# Nanobody replacements against a pyridoxamine kinase domain

The target is a pyridoxamine kinase/phosphomethylpyrimidine kinase domain-containing protein from rosids.

Target sequence: MEMQRDSGSITKDHLGFRVPHVLTVAGSDSGAGAGIQADLKACAARGVYCSTVITAVTAQNTVGVQGVDIVPEDFVAKQLRSVLSDMQVDVVVFLSYYFRIWTIV

Starting nanobody, numbered sequentially: EVQLQASGGGLVQAGGSLRLSCAASRSLSSLLKMGWYRQAPGKQRELVASIILDRRFGYPDSVKGRFAISRDNAENTVYLQMNSLKPEDTAVYYCNTIDALLREFWGQGTQVTVSS

Computed backbone of the complex, before any changes:
């Protein structure tokens, strides 16, 4: 039996145990092989709750990137603030598909 | 691009306090994460404080309760307040940042020496 919960309970499993929460900061890949799409799928497969901050939106498939729309700096920060102000995040991961940066908090 | 300038290092007696400053060449509001790292001779660089926006703070157990990171948007400066200093805190201290394009930038180090 599935029951809807308020926003505070979306990070718990059916037994009441807290589900780990990863926030991934990365680009959006329309081909879903990388970026926040790949991160979301990986988290879902492992039973980890995953929220996202999108730094760039790409028009992308398996053979390359055909276009990039960079998300404005203040809107990247706004996404990050929205998640961090409300949700309990266990790990923040900063990954850039287009910029070689790796950072674990 | 972001240029960072760390300052405020020096010689201090054990039990003393010191405040490091990291001035940024851009508004701090455009930066996602600021951090302080340290490196002692013969050791790997280690994180000692982090702040994401003005919301999430991180400290390793070795400095928790003694060190505090803060930021001043008006002065474009991030601080590391270091209290109850120990000889083991002797190291070169570096600040770094991650911007909204996920580029990482590092400042020059500032030496902190804690005498027994």
């Amino acid at each position: 039996m599935e029951m809807q919960r308020d926003s505070g309970s979306i990070t718990k499993d059916h037994l009441g145990f807290r589900v780990p929460h990863v926030l991934t900061v990365a680009g959006s890949d329309s081909g879903a092989g990388a970026g926040i799409q790949a991160d979301l799928k990986a988290c879902a497969a492992r039973g980890v709750y995953c929220s996202t901050v999108i730094t760039a939106v790409t028009a992308q498939n398996t053979v390359g990137v055909q276009g990039v729309d960079i998300v404005p700096e203040d809107f990247v920060a706004k996404q990050l603030r929205s998640v961090l102000s409300d949700m309990q995040v266990d790990v923040v991961v900063f990954l850039s598909y287009y910029f070689r940066i790796w950072t674990i908090v | 691009e972001v240029q960072l300038q760390a300052s405020g290092g020096g010689l201090v007696q054990a039990g003393g306090s010191l405040r490091l400053s990291c001035a940024a060449s851009r508004s701090l509001s455009s930066l996602l994460k600021m951090g302080w790292y340290r490196q002692a001779p013969g050791k790997q660089r280690e994180l000692v404080a982090s702040i994401i926006l003005d919301r999430r703070f991180g400290y390793p157990d070795s400095v928790k309760g003694r060190f505090a990171i803060s930021r001043d948007n008006a002065e474009n400066t991030v601080y590391l307040q270091m209290n109850s200093l120990k000889p083991e805190d002797t190291a070169v201290y570096y600040c770094n940042t991650i911007d909204a394009l996920l580029r990482e930038f590092w400042g020059q180090g500032t030496q902190v020496t804690v005498s027994s």

Every structure and effect on binding described here is a computed prediction, and none is a measurement.

## Trial 1: glycine in place of Ser50, glutamate in place of Leu102

Does this variant gain or lose affinity relative to the starting parent sequence?

Prediction: It loses affinity. The binder's Leu102, in CDR3, nestles against target Val25, Thr55, Phe94 and Ser96. Glutamate hydrogen-bonds to Thr55 but leaves Phe94 and Ser96, and the pose shifts. A charge may suit this largely nonpolar site poorly, though CDR2's Gly50, which grazes target Trp102, could also contribute.

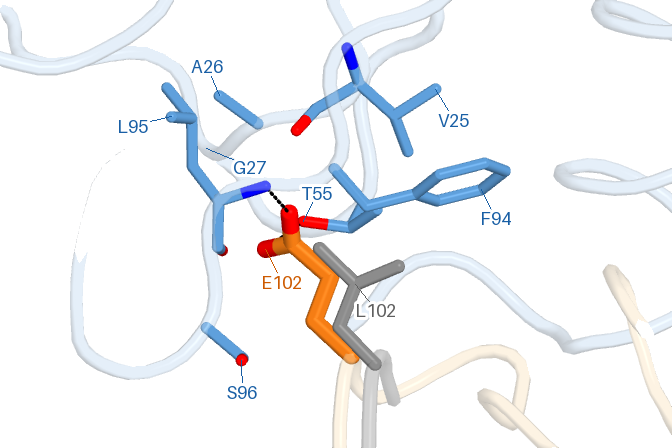
Glutamate in place of Leu102 near target Val25, Thr55 and Phe94, with the old side chain gray, the new orange and the target blue. Each close-up shows one of several predicted models, with close polar atoms joined by dashes; only those that persist from model to model count as bonds in the text.

## Trial 2: leucine in place of Ala100, tyrosine in place of Leu102, leucine in place of Arg103

Do these CDR3 replacements damage binding?

Prediction: They do, severely. No reliable pose emerges. In the parent sequence, Ala100 rests on target Glu73 and Val76, while Arg103 only brushes target Phe99. Enlarging binder positions 100 and 102 together may crowd the interface.

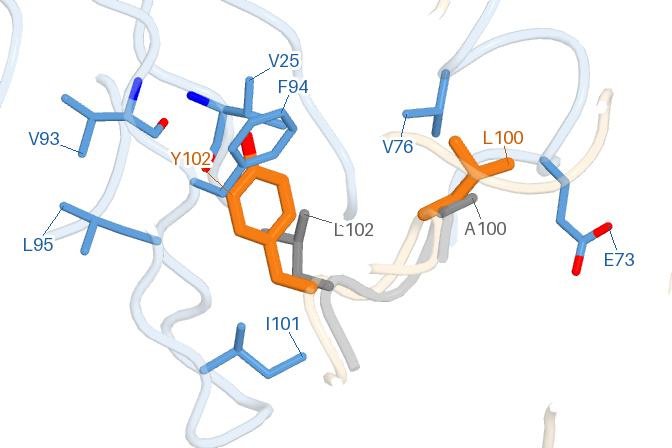
Tyrosine in place of Leu102 and leucine in place of Ala100, overlaid on the parent pose near target Val76 and Phe94.

## Trial 3: lysine in place of Arg26, phenylalanine in place of Leu102

Is binding preserved, improved or reduced?

Prediction: Greatly reduced. The binder cannot be placed with confidence. Its Arg26, in CDR1, forms a salt bridge with target Glu73. Lysine retains the charge, so suspicion falls more on the rigid ring at binder position 102.

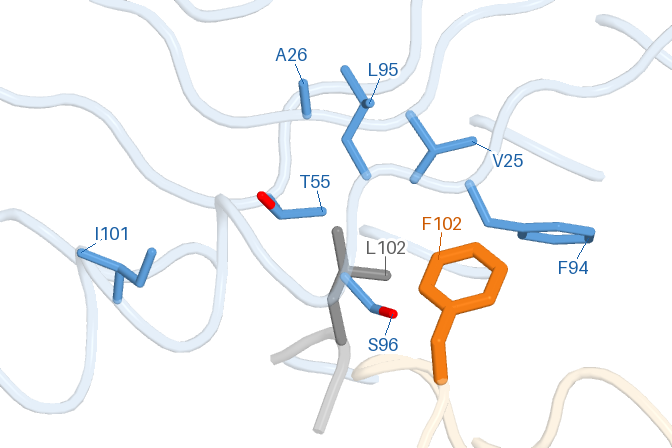
Phenylalanine in place of Leu102, near target Val25, Thr55 and Phe94.

## Trial 4: valine in place of Ile52, isoleucine in place of Leu101

Could these replacements cost the binder some grip?

Prediction: Yes, the grip loosens sharply. The binder's Ile52, in CDR2, normally touches target Leu80, Val92 and Phe94, and its Leu101, in CDR3, touches target Ile70 and Phe99. Both replacements are conservative, yet no dependable pose remains to explain the loss.

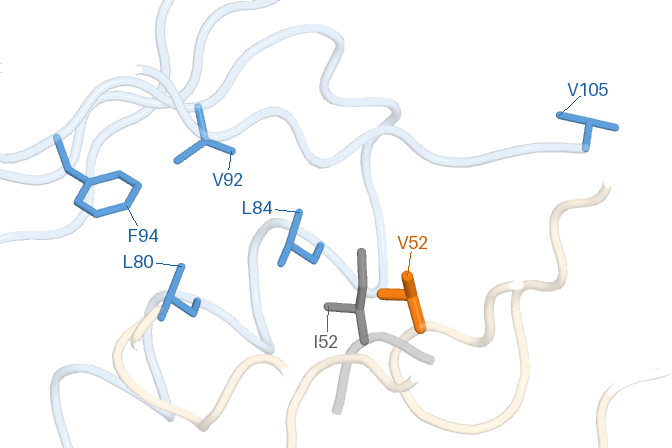
Valine in place of Ile52, near target Leu80, Val92 and Phe94.

## Trial 5: tyrosine in place of Lys33, serine in place of Leu101

Does this pair make the association less stable?

Prediction: No, it becomes more stable. In CDR1, Tyr33 keeps lysine's contact with target Phe94 and adds Thr103, plausibly because a ring covers more surface. Ser101 gives up leucine's contacts. The pose shifts, and the binder's Arg56 moves its hydrogen bonds from the backbone of target Val89 and Asp90 to that of Leu84 and Met87. This variant becomes the parent sequence.

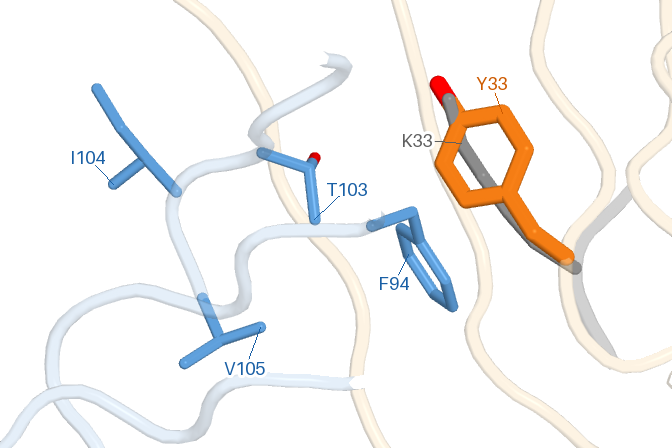
Tyrosine in place of Lys33, near target Phe94 and Thr103.

## Trial 6: tyrosine in place of Ser30, histidine in place of Phe57, threonine in place of Ile98

Are these replacements likely to harm binding?

Prediction: Yes, likely harmful. In CDR3, Ile98 lies against target Phe94 and Ile101, but the smaller, polar threonine reaches only Phe94. That loss may outweigh the closer contact of CDR1's Tyr30 with target Glu73. CDR2's His57, like phenylalanine, only skims target Val105.

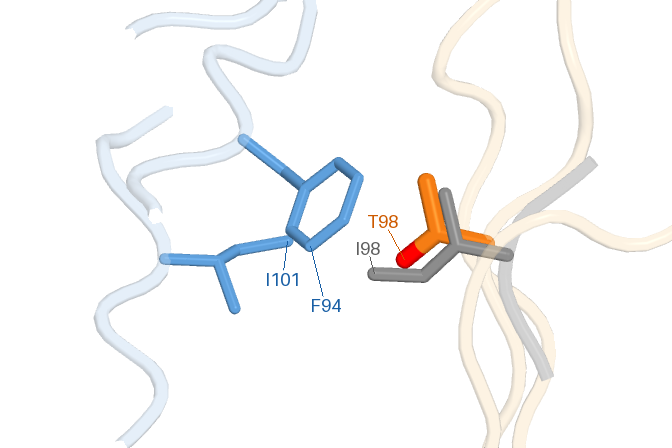
Threonine in place of Ile98, near target Phe94 and Ile101.

## Trial 7: arginine in place of Phe57, arginine in place of Ser101, glutamine in place of Glu104

Does affinity rise or fall in this variant?

Prediction: It rises. Where serine had no lasting contact, the binder's Arg101 lies along target Ile70 and hydrogen-bonds to the backbone of Val71, a plausible source of the gain. Arg57 and CDR3's Gln104 keep their predecessors' contacts, the latter with target Phe99 and Ile101. The binder's Ser50 also gains a bond to the backbone of target Ile104. All three replacements enter the parent sequence.

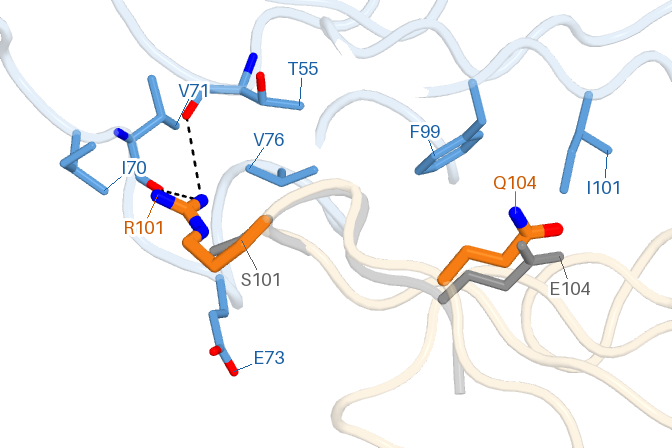
Arginine in place of Ser101 and glutamine in place of Glu104, near target Ile70, Val71 and Phe99.

## Trial 8: glutamine in place of Tyr33, lysine in place of Arg103

Does binding suffer with this pair?

Prediction: It doesn't; binding is about the same. The binder's Gln33 holds target Phe94 but lets go of Thr103, and its Lys103 loses a marginal touch on target Phe99. Neither lost contact seems essential. The parent sequence stays.

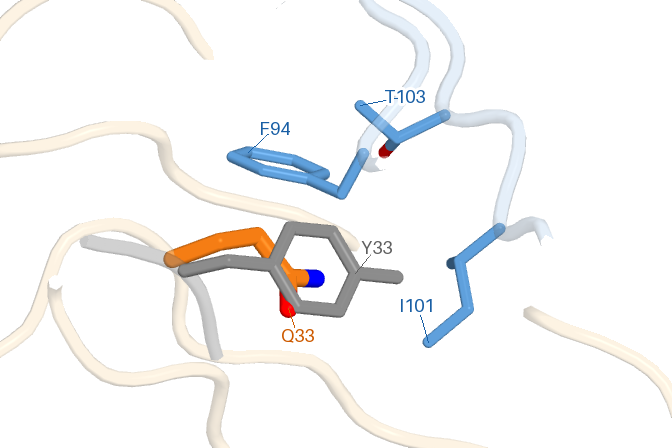
Glutamine in place of Tyr33, near target Phe94 and Thr103.

## Trial 9: tyrosine in place of Leu32, tyrosine in place of Arg101

Do these tyrosines preserve, improve or reduce binding?

Prediction: They reduce it markedly. CDR1's Leu32 sits among target Val76, Ala77, Leu80 and Phe94. Tyrosine bonds to the backbone of Glu73 but loses Ala77 and Phe94, suggesting a poorer fit between helix and strand. The binder's Tyr101 also forfeits both of arginine's interactions.

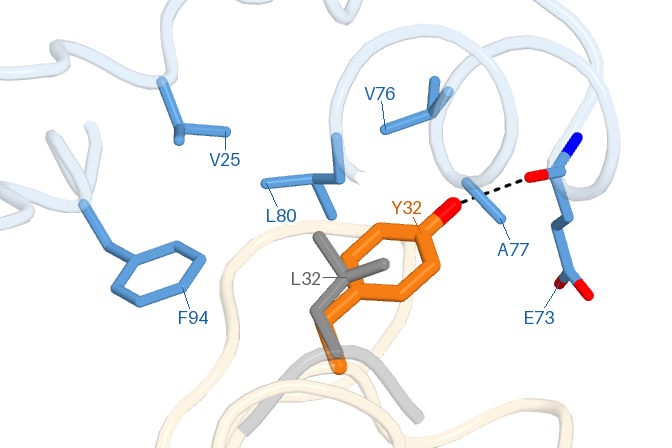
Tyrosine in place of Leu32, near target Glu73, Val76, Leu80 and Phe94.

## Trial 10: phenylalanine in place of Leu53, asparagine in place of Asp54, tryptophan in place of Arg101

Could this combination loosen the binder's grip?

Prediction: Yes, considerably. Trp101 touches target Ile70 and Glu73 but lacks arginine's backbone bond to Val71, which may be the costly part. In CDR2, Phe53 adds target Ala77 to leucine's contacts with Leu80 and Arg81, while the binder's Leu32 loses Ala77. Neither Asp54 nor its replacement engages the target.

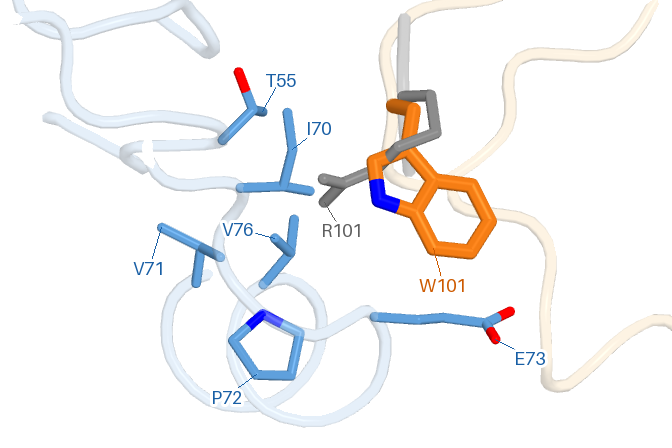
Tryptophan in place of Arg101, near target Ile70, Val71 and Glu73.

## Trial 11: threonine in place of Arg55, glutamine in place of Tyr59

Do these CDR2 replacements destabilize the association?

Prediction: No, stability is about the same. The binder's Arg55 rests against target Arg81, pairing two positive charges. Threonine removes both the repulsion and the contact, effects that may cancel. Gln59 loses a faint contact with target Ile104, and two backbone hydrogen bonds disappear elsewhere. Neither replacement is kept.

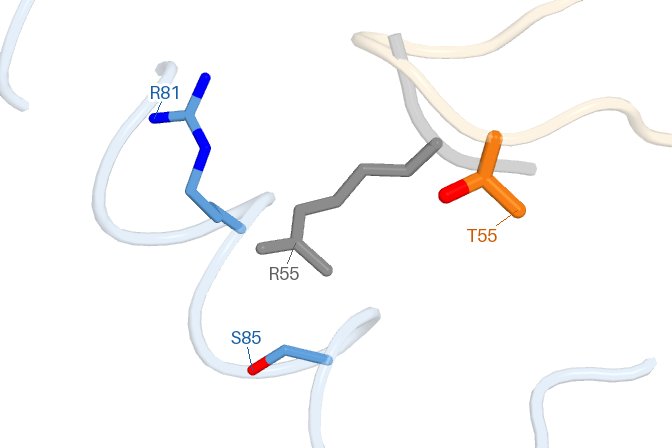
Threonine in place of Arg55, near target Arg81 and Ser85.

## Trial 12: threonine in place of Ser30, tyrosine in place of Leu102

Is this pair likely to be harmful to binding?

Prediction: Yes, likely very harmful. The binder's position becomes uncertain. Its Ser30 scarcely meets target Glu73, so the likelier cause is tyrosine's bulk where leucine fits against target Val25, Thr55 and Phe94.

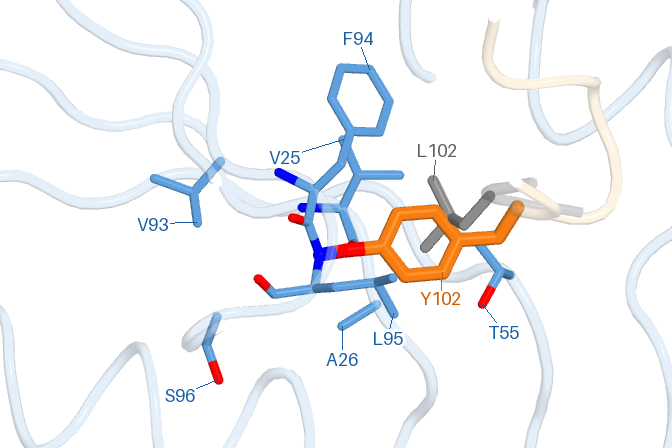
Tyrosine in place of Leu102, near target Val25, Thr55 and Phe94.

## Trial 13: glutamine in place of Leu53, tryptophan in place of Arg55

Does this variant gain or lose affinity?

Prediction: Neither; affinity is essentially unchanged. The binder's Gln53 is long enough to stay on target Leu80 and Arg81, and it bonds to the backbone of Ala77. Trp55 trades the like-charge pairing for contact with target Leu84 and Ser85. The binder's Ser50 loses its backbone bond, perhaps offsetting these gains. The parent sequence stands.

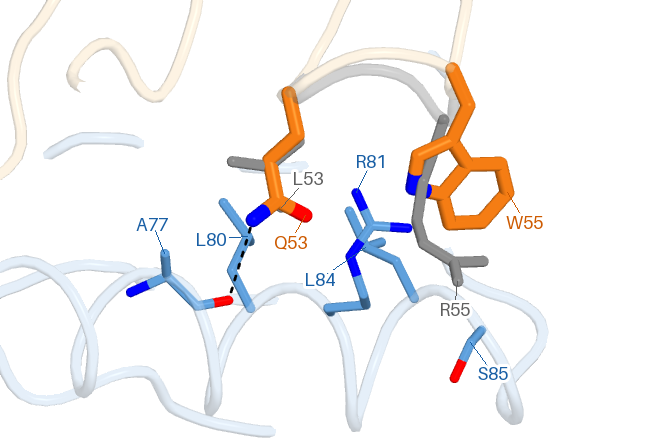
Glutamine in place of Leu53 and tryptophan in place of Arg55, near target Ala77, Arg81 and Leu84.

## Trial 14: leucine in place of Ser30, glycine in place of Leu32, asparagine in place of Ser50

Do these replacements damage binding?

Prediction: They do; binding suffers. Lacking a side chain, Gly32 abandons leucine's hydrophobic patch. The binder's Leu31 moves onto target Val76 and Ala77, and its Leu30 engages target Glu73 and Asp74, apparently without compensating fully. Asn50 keeps the backbone bond to target Ile104 but loses serine's bond to Thr103.

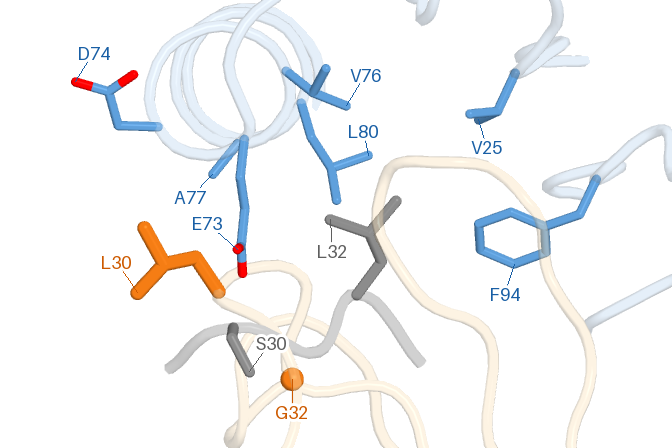
Glycine in place of Leu32 and leucine in place of Ser30, near target Glu73, Val76 and Leu80.

## Trial 15: leucine in place of Tyr59, lysine in place of Ala100, leucine in place of Arg101

Is binding preserved, improved or reduced here?

Prediction: Much reduced. Lys100 forms a salt bridge with target Asp74 but leaves Val76. Leu101 touches target Glu73 instead of Ile70 and Val71, and the binder's Leu102 slips off target Phe94. Leu59 remains peripheral. One new charge pair seems insufficient to repay the disturbed CDR3 packing.

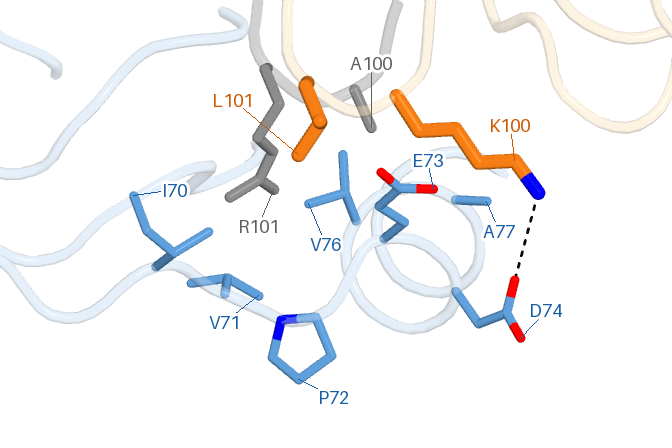
Lysine in place of Ala100 and leucine in place of Arg101, near target Ile70, Glu73 and Asp74.

## Trial 16: tyrosine in place of Ile98, methionine in place of Leu102

Could these replacements weaken the binder's hold?

Prediction: Yes, substantially. Tyr98 keeps target Phe94 and Ile101 but loses Phe99, and the binder's Ser50 loses its bond to target Thr103. Met102 retains leucine's contacts and adds target Leu95 and Ser96. These contacts alone do not explain so large a drop.

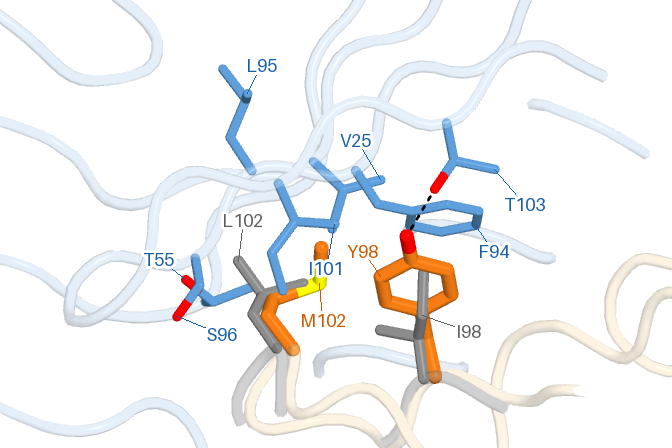
Methionine in place of Leu102 and tyrosine in place of Ile98, near target Val25, Phe94 and Ile101.

## Trial 17: alanine in place of Leu53, threonine in place of Ile98, tyrosine in place of Arg103

Does this combination make the complex less stable?

Prediction: Yes, far less stable. Ala53 no longer reaches target Arg81, Thr98 loses target Phe99 and Ile101, and Tyr103 finds no steady partner. The binder's Arg101 also leaves target Ile70. Shortening two hydrophobic side chains probably thins the packing too much.

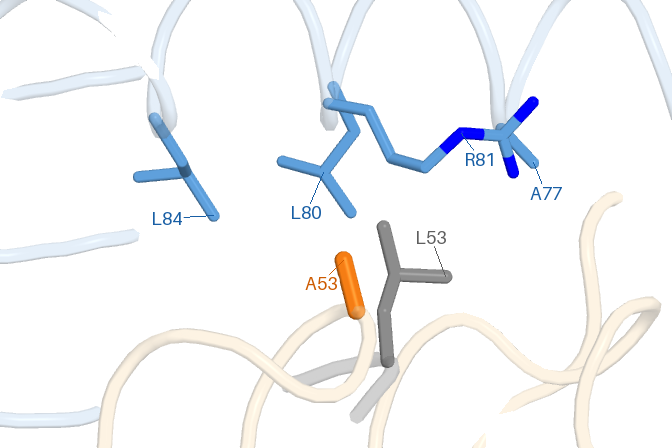
Alanine in place of Leu53, near target Leu80 and Arg81.

## Trial 18: isoleucine in place of Tyr33, tyrosine in place of Leu102

Are these replacements likely to hurt binding?

Prediction: Yes, likely by a wide margin. No trustworthy pose is found. The binder tolerates glutamine at position 33, whereas every variant with a ring at 102 lacks a reliable pose. This implicates Tyr102 without isolating it.

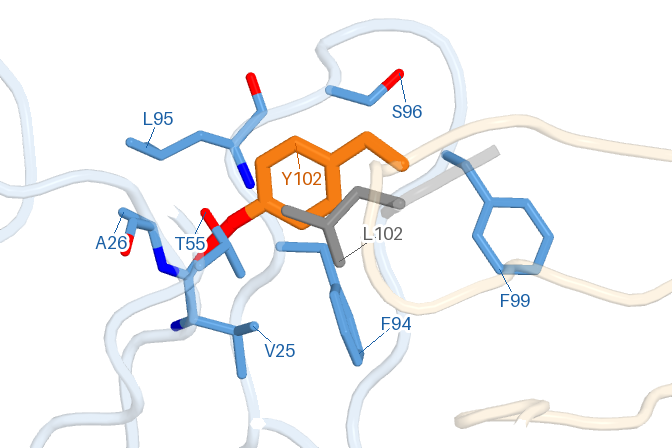
Tyrosine in place of Leu102, near target Val25, Phe94 and Ser96.

## Trial 19: leucine in place of Arg55, asparagine in place of Gly58

Does affinity go up or down with this CDR2 pair?

Prediction: It goes up. Leu55 packs against target Arg81 and Leu84 without repulsion, and the binder's Asp54 now forms a salt bridge with Arg81. Where glycine only grazed the target, Asn58 presses on Ile104 and takes over the backbone bond from the binder's Ser50. Removing Arg55's charge brings no net gain in trials 11 and 13, so these new contacts probably matter. Both replacements are kept.

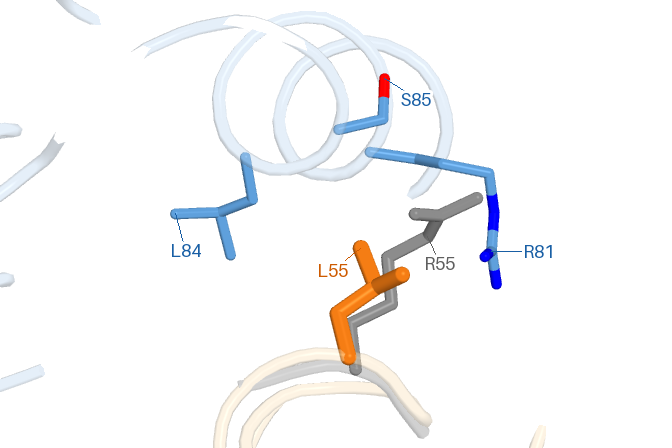
Leucine in place of Arg55, near target Arg81 and Leu84.

## What the predictions favor

The best design combines the replacements from trials 5, 7 and 19. It has a confidently modelled interface and is predicted to bind far better than the start.

Final sequence: EVQLQASGGGLVQAGGSLRLSCAASRSLSSLLYMGWYRQAPGKQRELVASIILDLRRNYPDSVKGRFAISRDNAENTVYLQMNSLKPEDTAVYYCNTIDARLRQFWGQGTQVTVSS

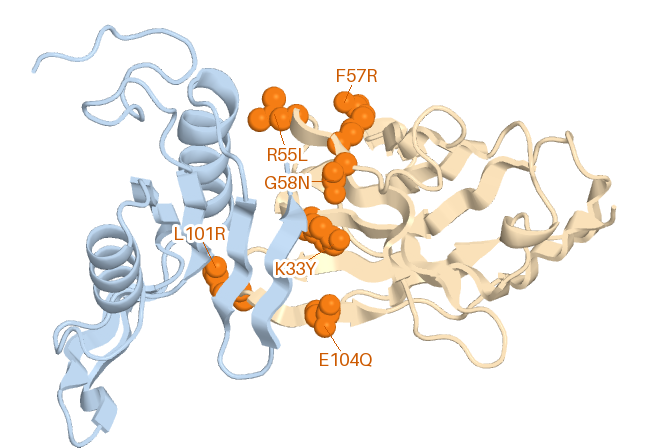
The final complex, with the target pale blue, the binder pale orange and side chains that differ from the start as orange spheres.

The predictions favor aliphatic side chains over the target's hydrophobic helix and strand surfaces. Binder Leu32, Ile52 and Leu53 cover target Leu80, while Leu32, Ile98 and Leu102 surround target Phe94. A small Ala100 suits the space beside target Val76. Binder positions 33 and 53 also accept glutamine.

Around this core, the favored polar partners are binder Arg26 for target Glu73, Asp54 for target Arg81, and Arg56, Asn58 and Arg101 for the target's backbone. An uncharged leucine suits binder position 55.

The patterns to avoid are inferred from combined replacements. They are rings or a negative charge at binder position 102, markedly larger or smaller residues at 32 and 98, bulk at 100, and hydrophobic residues in place of Arg101.